Antibody Fv variants against a Nitrosomonadaceae phosphatase-like domain

The starting design was an antibody Fv modelled against a beta-lactamase hydrolase-like protein with a phosphatase-like domain, from Nitrosomonadaceae. It sat across several target loops and a neighbouring helical stretch.

Target sequence: MPMKPLTRLDANFSASPQIDAEDLPDIKAAGFRSVICNRPDSEDGGTHADHHLLEEAAKKLGLEFAYLPIVPGQINATNIASFKTIVANLPAPTVGYCRLGIRSKTLYERSR

Starting design: VH: QVQLQESGPGLVKPSETLSLTCTVSGFLVDIYHWHWVRQAPGKGLEWLGVIFVGGTTYYNTPFTSRLTISVDTSKNQFSLKLSSVTAADTAVYYCARLAEDGDHHWGQGTLVTVSS VL: EIVLTQSPDFQSVTPKEKVTITCRASQSVDILLHWYQQKPDQSPKLLIKHASTLESGIPSRFSGSGSGTDFTLTINSLEAEDAATYYCQQNLGNPVTFGQGTKLEIK

In silico complex, binder last:
């Protein structure tokens, strides 16, 4: 199964569109140590994989998992600071994801 | 098939409240974010605000004291109220879905004229 | 607030010619930049989403390019029905903003 395209931002962080549980083995194999979900579970009526399912699958693979839901258009100083703190406490390198990867990318870029 | 349809009075007197309703078909109103946009005659598009899933709102800065957006899940509708209107509020008003994934839908638009 | 500035404001064009419209954002919007066409007395119609993805049902003479702050809408071989006003729109952040519009007329 081909791994979804990742946007590498630096040695410690890459951004991804929505991840499914079957992507996590490839993410682990690529050397990532942690995942952060930036997509609310309720987005689009919950038609995407719930973060609890991904967290459970990540734990089985030894990947650390964090959930910081960011509503589209709602990136602000408060959630940038939260993102920075959470990512600083995750083992690098980290994959952040949302619907398109753009929220995760923006959060990381503005937290640097 | 997703459809958005604006309804409400086409004429409003100055100092009164402009009130519009958007009827949503094909989606449940309470699981998406919904926007209001307006366009004064001969002018560009002006974003008014959004109501998020869960009822939180964000209003464009010029409208924060006058604008209310709300949802009625029983009728599958969302609404706009703009208080203390003047002739400057004469415009075509659109309800819209402007989703991040590019799933964009617009209502037909309804002209509201503010005139004594 | 992210300001979108279009150029030109107005252009009179000959059928079958190529038209280019630009949109510059005051700060990066990544690829969350969309192009609309609006004809008189109609609601805006989405042409291009995510800077370069053609919306279903839109003729292939329309294309978009760019990312970050600089974006272009191109109409290859203009047709008479393409006379309209064109808007760029971003939704990376709230408030959602639109460019001021570009009106195209047929000579």
């Amino acid at each position: 199964m081909p791994m979804k395209p990742l946007t590498r931002l630096d040695a410690n962080f890459s951004a991804s569109p929505q991840i499914d549980a079957e992507d996590l083995p490839d993410i682990k194999a690529a050397g990532f140590r942690s995942v952060i979900c930036n997509r609310p579970d309720s987005e689009d009526g919950g038609t995407h994989a719930d973060h609890h399912l991904l967290e459970e699958a990540a734990k089985k693979l030894g990947l650390e998992f964090a959930y910081l839901p960011i509503v589209p258009g709602q990136i602000n100083a408060t959630n940038i600071a939260s993102f920075k703190t959470i990512v600083a406490n995750l083992p690098a390198p980290t994959v952040g994801y949302c619907r398109l990867g753009i929220r995760s990318k923006t959060l990381y870029e503005r937290s640097r | 098939q997703v459809q958005l349809q604006e309804s409400g009075p086409g004429l409003v007197k100055p100092s009164e409240t402009l009130s519009l309703t958007c009827t949503v078909s094909g989606f449940l109103v309470d699981i998406y974010h919904w926007h209001w946009v307006r366009q004064a005659p001969g002018k560009g598009l002006e974003w008014l605000g959004v109501i998020f899933v869960g009822g939180t709102t964000y209003y464009n800065t010029p409208f924060t004291s006058r604008l209310t957006i709300s949802v009625d899940t029983s009728k599958n509708q969302f609404s706009l109220k703009l208080s203390s209107v003047t002739a400057a509020d004469t415009a075509v008003y659109y309800c819209a879905r402007l989703a991040e994934d590019g799933d964009h839908h617009w209502g037909q638009g309804t002209l509201v004229t503010v005139s004594s | 607030e992210i300001v979108l500035t279009q150029s030109p404001d107005f252009q009179s064009v000959t059928p079958k010619e190529k038209v280019t419209i630009t949109c510059r954002a005051s700060q990066s919007v990544d690829i969350l930049l969309h192009w609309y066409q609006q004809k008189p007395d109609q609601s805006p119609k989405l042409l291009i989403k995510h800077a370069s993805t053609l919306e279903s049902g839109i003729p292939s003479r329309f294309s978009g390019s760019g990312s970050g702050t600089d974006f272009t809408l191109t109409i290859n071989s203009l047709e008479a029905e393409d006379a309209a006003t064109y808007y760029c729109q971003q939704n990376l952040g709230n408030p959602v903003t639109f460019g001021q519009g570009t009106k195209l007329e047929i000579k």

All structures and all gains or losses in binding were predicted by computation, and none was checked by experiment. Numbering is sequential along each chain, and VH or VL marks the binder's residues.

In CDR-H3, VH Glu100 formed salt bridges with target Arg99 and Arg103, and VH Asp101 also paired with target Arg99. In CDR-H1, VH Ile31 and Tyr32 rested on target Gly45 and Asp44, respectively, while VH Phe52 in CDR-H2 lay against target Val71 and Gln74. VL Asp30, Ile31 and Leu32 in CDR-L1 gathered around target Ile102, with the aspartate also pairing with target Lys105. VL Asn94 in CDR-L3 shared a backbone hydrogen bond with target Gly73.

The first mutant, VH Glu100Ser, came out far behind the starting design in the prediction. Besides its salt bridges, the glutamate had touched target Leu100, though it also lay near the like charge of target Glu43. The mutant could not be placed reliably, probably because a short, neutral serine could not replace the pairing with the arginines.

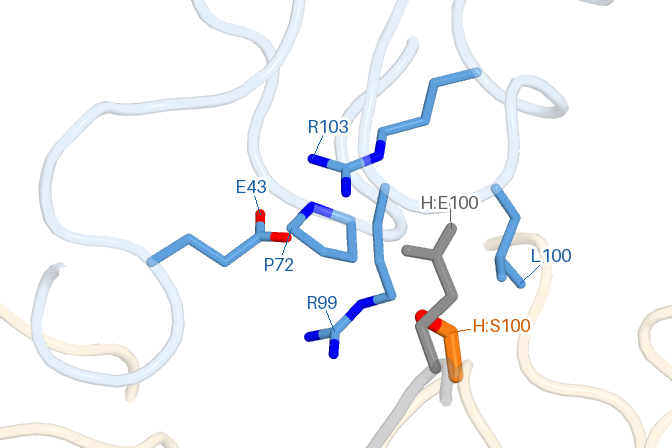
VH Glu100Ser overlaid on the earlier pose, with the old side chain gray, the new one orange, and target Glu43, Pro72, Arg99, Leu100 and Arg103 blue. The close-ups each come from a single predicted structure, whose polar contacts are dashed; the discussion ignores those that don't recur across predictions.

VH Glu100Asp together with VL Asn94Arg also fell far behind the start, with no dependable pose. Aspartate kept the charge but had less reach toward the target arginines, while the other change put a long, positive side chain where VL Asn94 had met target Gly73. Either could have been responsible.

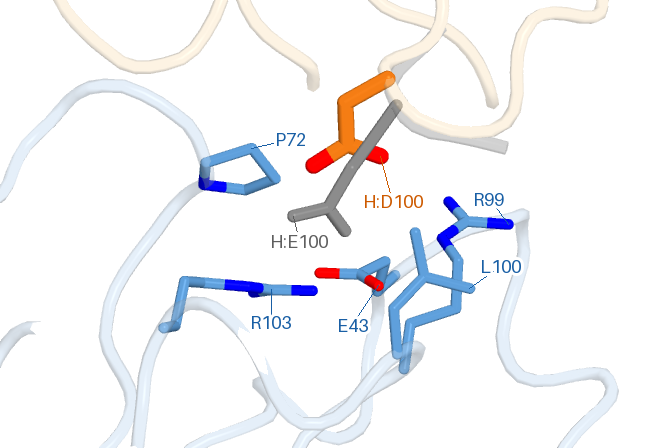
VH Glu100Asp overlaid on the earlier pose, beside target Glu43, Pro72, Arg99, Leu100 and Arg103.

With VH Glu100Tyr, the prediction was again far behind the start, and the placement was uncertain. A large neutral ring did not substitute for glutamate, just as serine had not, suggesting that the target arginines favored an acidic partner. The starting design remained the current lead.

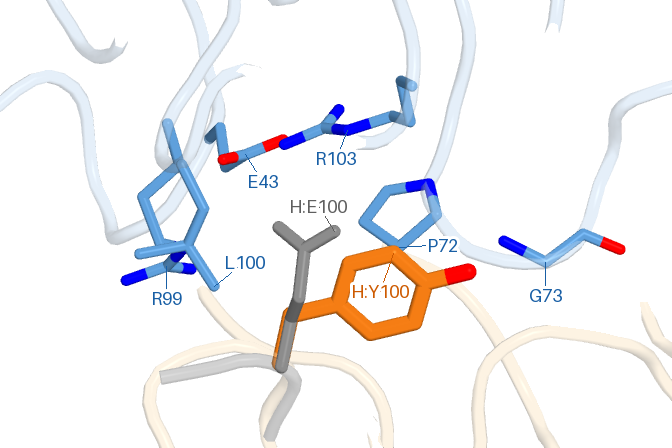
VH Glu100Tyr superimposed on the earlier pose, among target Glu43, Pro72, Gly73, Arg99, Leu100 and Arg103.

VH Phe52Tyr came out ahead in the prediction and became the current lead. The ring still lay against target Val71 and Gln74, and the tyrosine added a hydrogen bond to the backbone of target Pro72. Gaining a polar contact without giving up the aromatic packing plausibly explained the advance.

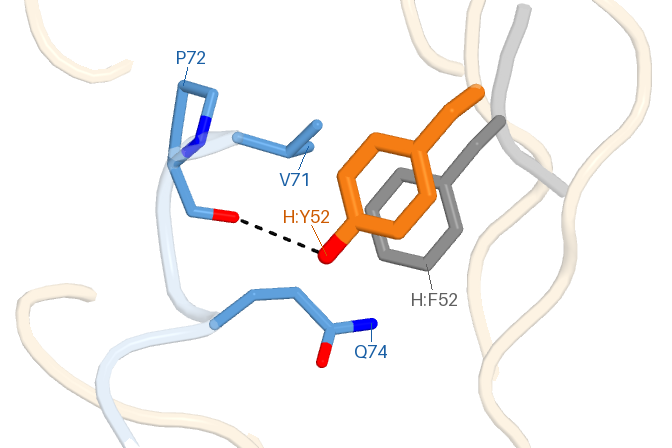
VH Phe52Tyr with target Val71, Pro72 and Gln74.

VH Tyr52Lys landed far behind that lead and yielded no trustworthy pose. Lysine removed both the ring and the hydroxyl, and a flexible, charged chain was probably a poor match for the uncharged surface of target Val71, Pro72 and Gln74.

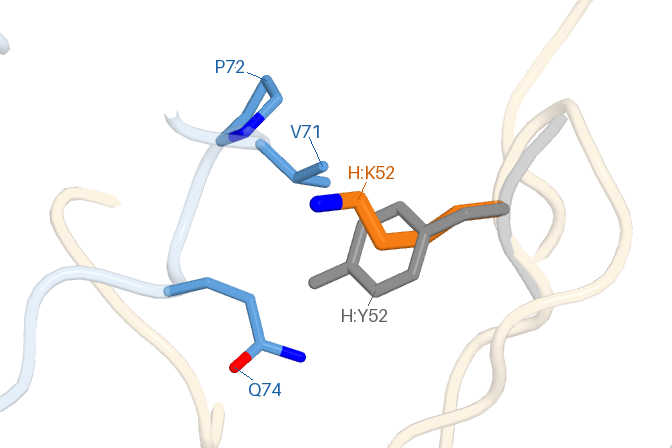
VH Tyr52Lys overlaid on the earlier pose, next to target Val71, Pro72 and Gln74.

VL Gly93Leu, in CDR-L3, moved far ahead in the prediction. Glycine had only grazed target Gly73, whereas leucine reached target Ile75 and settled against it. Burying these two hydrophobic side chains together was the likely benefit. The current lead now carried VH Tyr52 and VL Leu93.

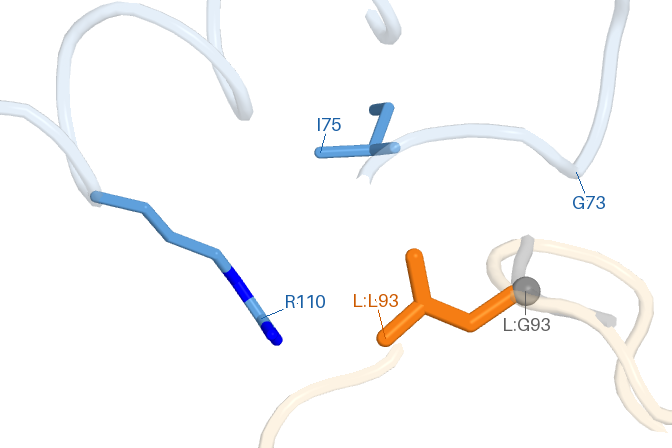
VL Gly93Leu with target Gly73, Ile75 and Arg110.

Combining VH Ile31Ala with VL Leu93Ser left the mutant far behind the current lead. The alanine kept the lead's backbone hydrogen bond with target Gly45 but lost the packing there, and the serine gave up target Ile75 for a faint touch on Gly73. A hydrogen bond from VL Gln27 to target Arg110 also disappeared. Both changes removed packing, so neither could take sole blame.

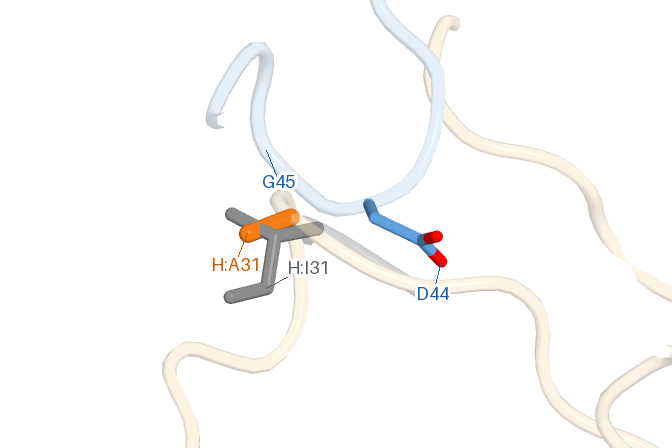
VH Ile31Ala beside target Asp44 and Gly45.

The prediction put VL Asp30Glu far behind. Like the lead's aspartate, the glutamate lay against target Ile102 and Lys105, formed a salt bridge with that lysine, and sat near the like charge of target Glu109. These contacts did not explain the loss.

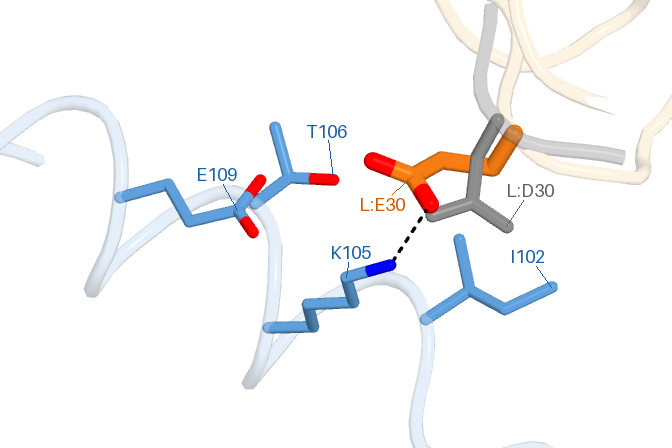
VL Asp30Glu among target Ile102, Lys105, Thr106 and Glu109.

A mutant carrying VH Tyr32Phe and VL Leu93Ser came out behind. The phenylalanine still rested on target Asp44, but the serine only brushed target Gly73 and Ile75, and VH Tyr52 lost its packing against target Gln74. Elsewhere, VH Asp101 regained a salt bridge with target Arg99, and the VL Ser28 backbone gained a hydrogen bond to target Arg110. Those gains may have softened the loss, though the two changes could not be weighed separately.

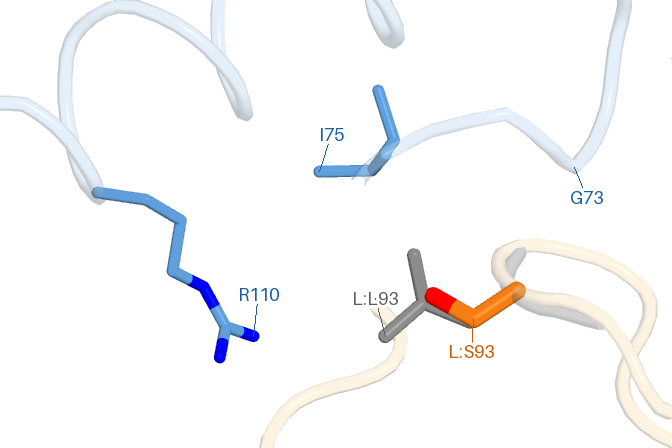
VL Leu93Ser with target Gly73, Ile75 and Arg110.

On its own, VL Leu93Ala dropped far behind the current lead. Alanine lost target Ile75 and made only marginal contact with Gly73, while VH Tyr52 again came away from target Gln74. This suggested that a nonpolar side chain at VL position 93 also needed enough length to reach the isoleucine.

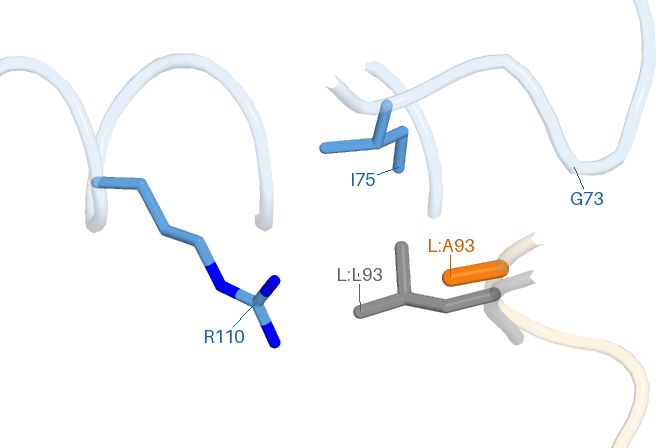
VL Leu93Ala near target Gly73, Ile75 and Arg110.

VH Tyr52Phe paired with VL Leu32Thr trailed by a wide margin and could not be positioned with confidence. One change removed the hydroxyl that had bonded to target Pro72, and the other put a smaller, more polar residue where leucine had covered target Ile102. Poorer hydrophobic cover was a plausible cause, but the threonine was not tried alone.

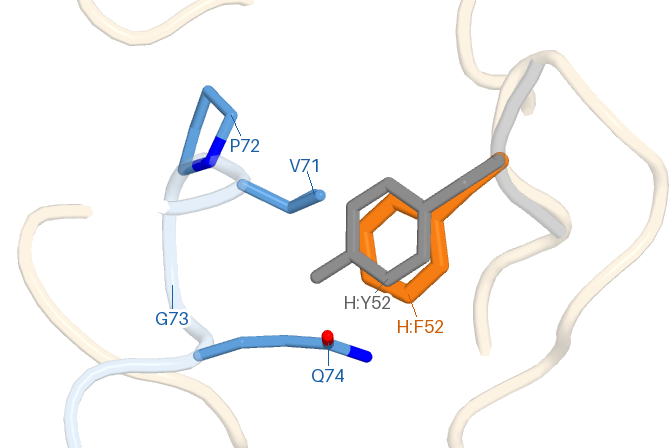
VH Tyr52Phe with target Val71, Pro72, Gly73 and Gln74.

VL Asp30Asn came out far behind in the prediction. The neutral amide stayed against target Ile102 but lost both the packing and the salt bridge with target Lys105. Across the interface, target Arg99 switched its salt bridge from VH Glu100 to VH Asp101. Since asparagine is close to aspartate in size, the missing charge probably mattered, although the glutamate mutant indicated that charge alone was not enough.

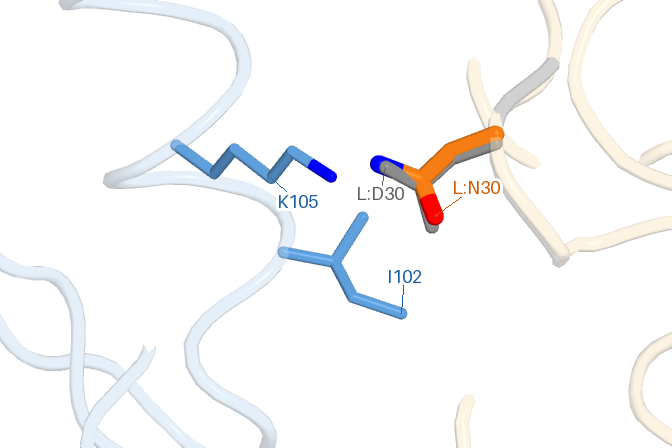
VL Asp30Asn beside target Ile102 and Lys105.

In CDR-L3, VL Leu92Thr fell far behind, and no reliable pose emerged. The leucine had made only glancing contacts with target Gly73, Ile102, Thr106 and Arg110, which did not account for so large an effect. It may have filled space or supported the shape of its loop.

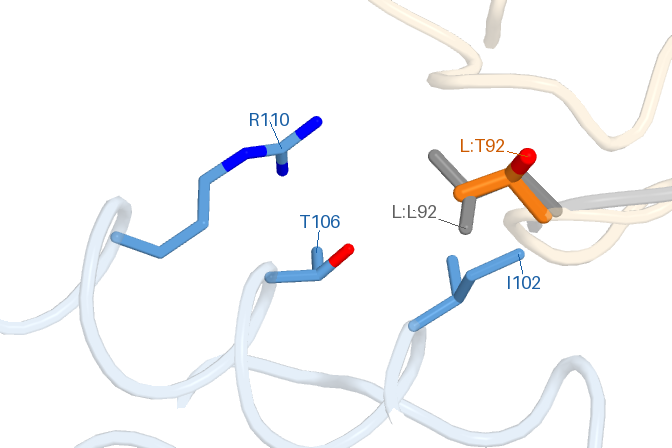
VL Leu92Thr with target Ile102, Thr106 and Arg110.

VH Tyr32Glu placed behind the current lead. A ring resting on target Asp44 became a negative charge beside that acid, which presumably caused repulsion. VH Ile31 also lost its backbone hydrogen bond with target Gly45, and VH His33 lost its packing against target Pro72.

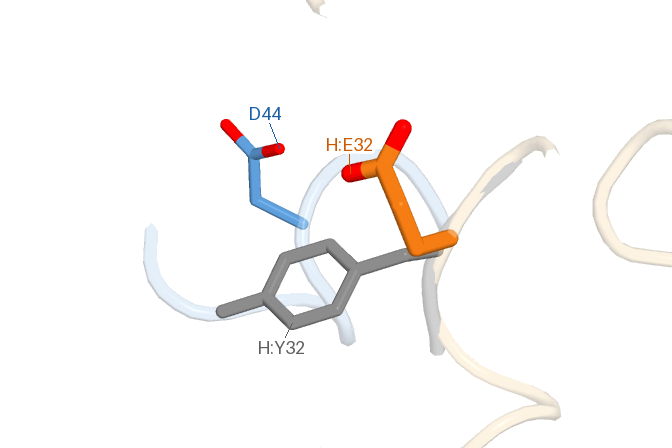
VH Tyr32Glu next to target Asp44.

Together, VL Gln27Glu and VL Leu93Ser came out far behind. In CDR-L1, the glutamate turned a hydrogen bond with target Arg110 into a salt bridge, but the serine lost target Ile75 and only skimmed target Gly73 and Arg110. Whatever the new charge pair was worth, it apparently did not make up for the missing leucine.

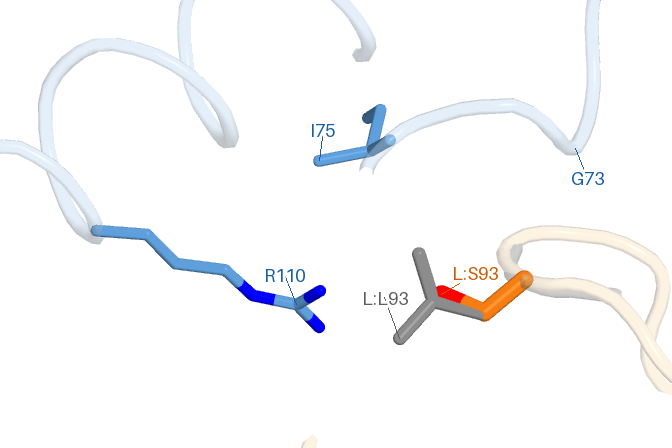
VL Leu93Ser among target Gly73, Ile75 and Arg110.

VH Ile31Lys with VH Tyr52Phe came out ahead in the prediction, and both changes passed into the current lead. The lysine still lay against target Gly45, without the backbone hydrogen bond. The phenylalanine kept target Val71 and Gln74 but gave up the bond to Pro72. Around them, VH Glu100 replaced VH His33 against target Pro72, VH Asp101 took over the target Arg99 salt bridge from VH Glu100, and VL Asn94 gained a hydrogen bond to target Gln74. A positive charge may have suited the loop bearing target Glu43 and Asp44, although the lysine formed no modelled salt bridge and its effect was not isolated.

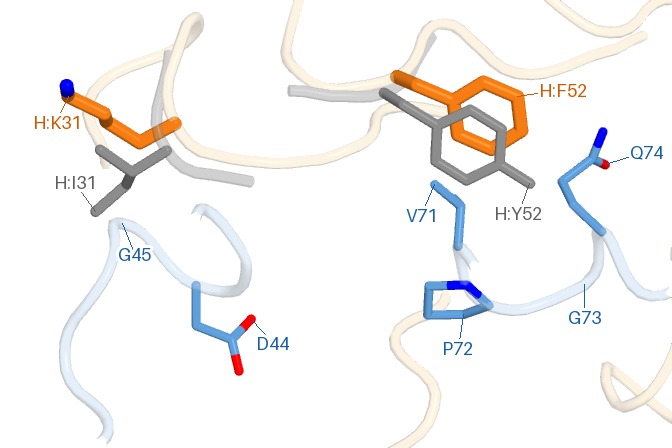
VH Tyr52Phe and VH Ile31Lys with target Asp44, Gly45, Val71, Pro72, Gly73 and Gln74.

Against this lead, VH Tyr32Phe plus VL Asn94Tyr ended up far behind. The phenylalanine kept its contact with target Asp44. The new tyrosine preserved the backbone bond and packing at target Gly73, but leaned on target Gln74 where asparagine had made a hydrogen bond. VH Glu100 regained its salt bridge with target Arg99. The lost hydrogen bond or the added bulk might have been costly, but an effect of the VH change could not be excluded.

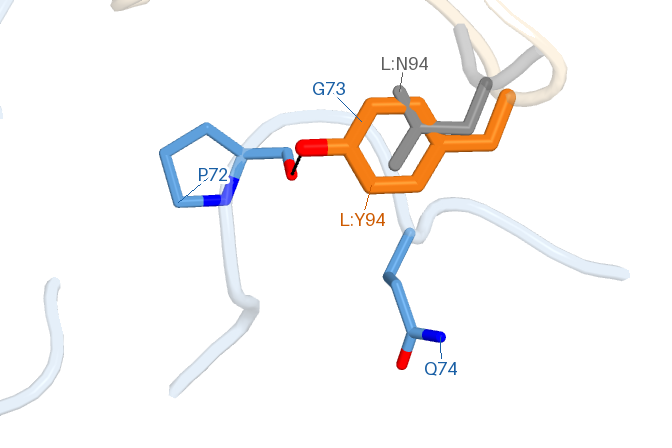
VL Asn94Tyr beside target Pro72, Gly73 and Gln74.

The best design overall was the lead carrying VH Ile31Lys and VL Gly93Leu, with VH position 52 back at its starting phenylalanine. It came out far ahead of the start in the prediction, with a confidently modelled interface.

Final design: VH: QVQLQESGPGLVKPSETLSLTCTVSGFLVDKYHWHWVRQAPGKGLEWLGVIFVGGTTYYNTPFTSRLTISVDTSKNQFSLKLSSVTAADTAVYYCARLAEDGDHHWGQGTLVTVSS VL: EIVLTQSPDFQSVTPKEKVTITCRASQSVDILLHWYQQKPDQSPKLLIKHASTLESGIPSRFSGSGSGTDFTLTINSLEAEDAATYYCQQNLLNPVTFGQGTKLEIK

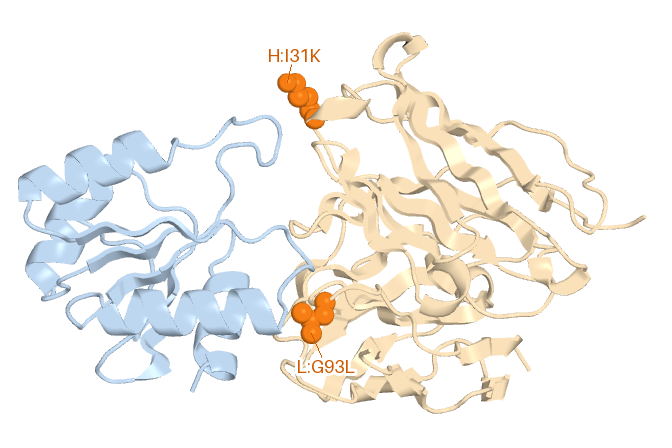
The whole final complex, with the target pale blue, the binder pale orange, and the side chains that differ from the start as orange spheres.

The predictions favored a binder that covered the target's exposed hydrophobic residues. The clearest preference was for leucine at VL position 93, long enough to reach target Ile75. VL Ile31 and Leu32 supplied aliphatic cover for target Ile102, and leucine was preferred to threonine at VL position 92 despite its light contacts. VH position 52 called for an aromatic ring against target Val71 and Gln74. Tyrosine led in the direct comparison, while phenylalanine served alongside VH Lys31.

They also favored acids facing the target's basic residues: VH Glu100 at target Arg103, VH Asp101 at target Arg99, and specifically aspartate at VL position 30 for target Lys105. Along the acidic target loop, the best design placed VH Lys31 at Gly45 and the ring of VH Tyr32 at Asp44. The amides of VL Gln27 and Asn94 added hydrogen bonds to target Arg110 and Gln74, respectively.

The choices to avoid, on these predictions, were small residues at VL position 93, neutral replacements for VH Glu100, lysine at VH position 52, an acid at VH position 32, and even seemingly conservative substitutes for VL Asp30.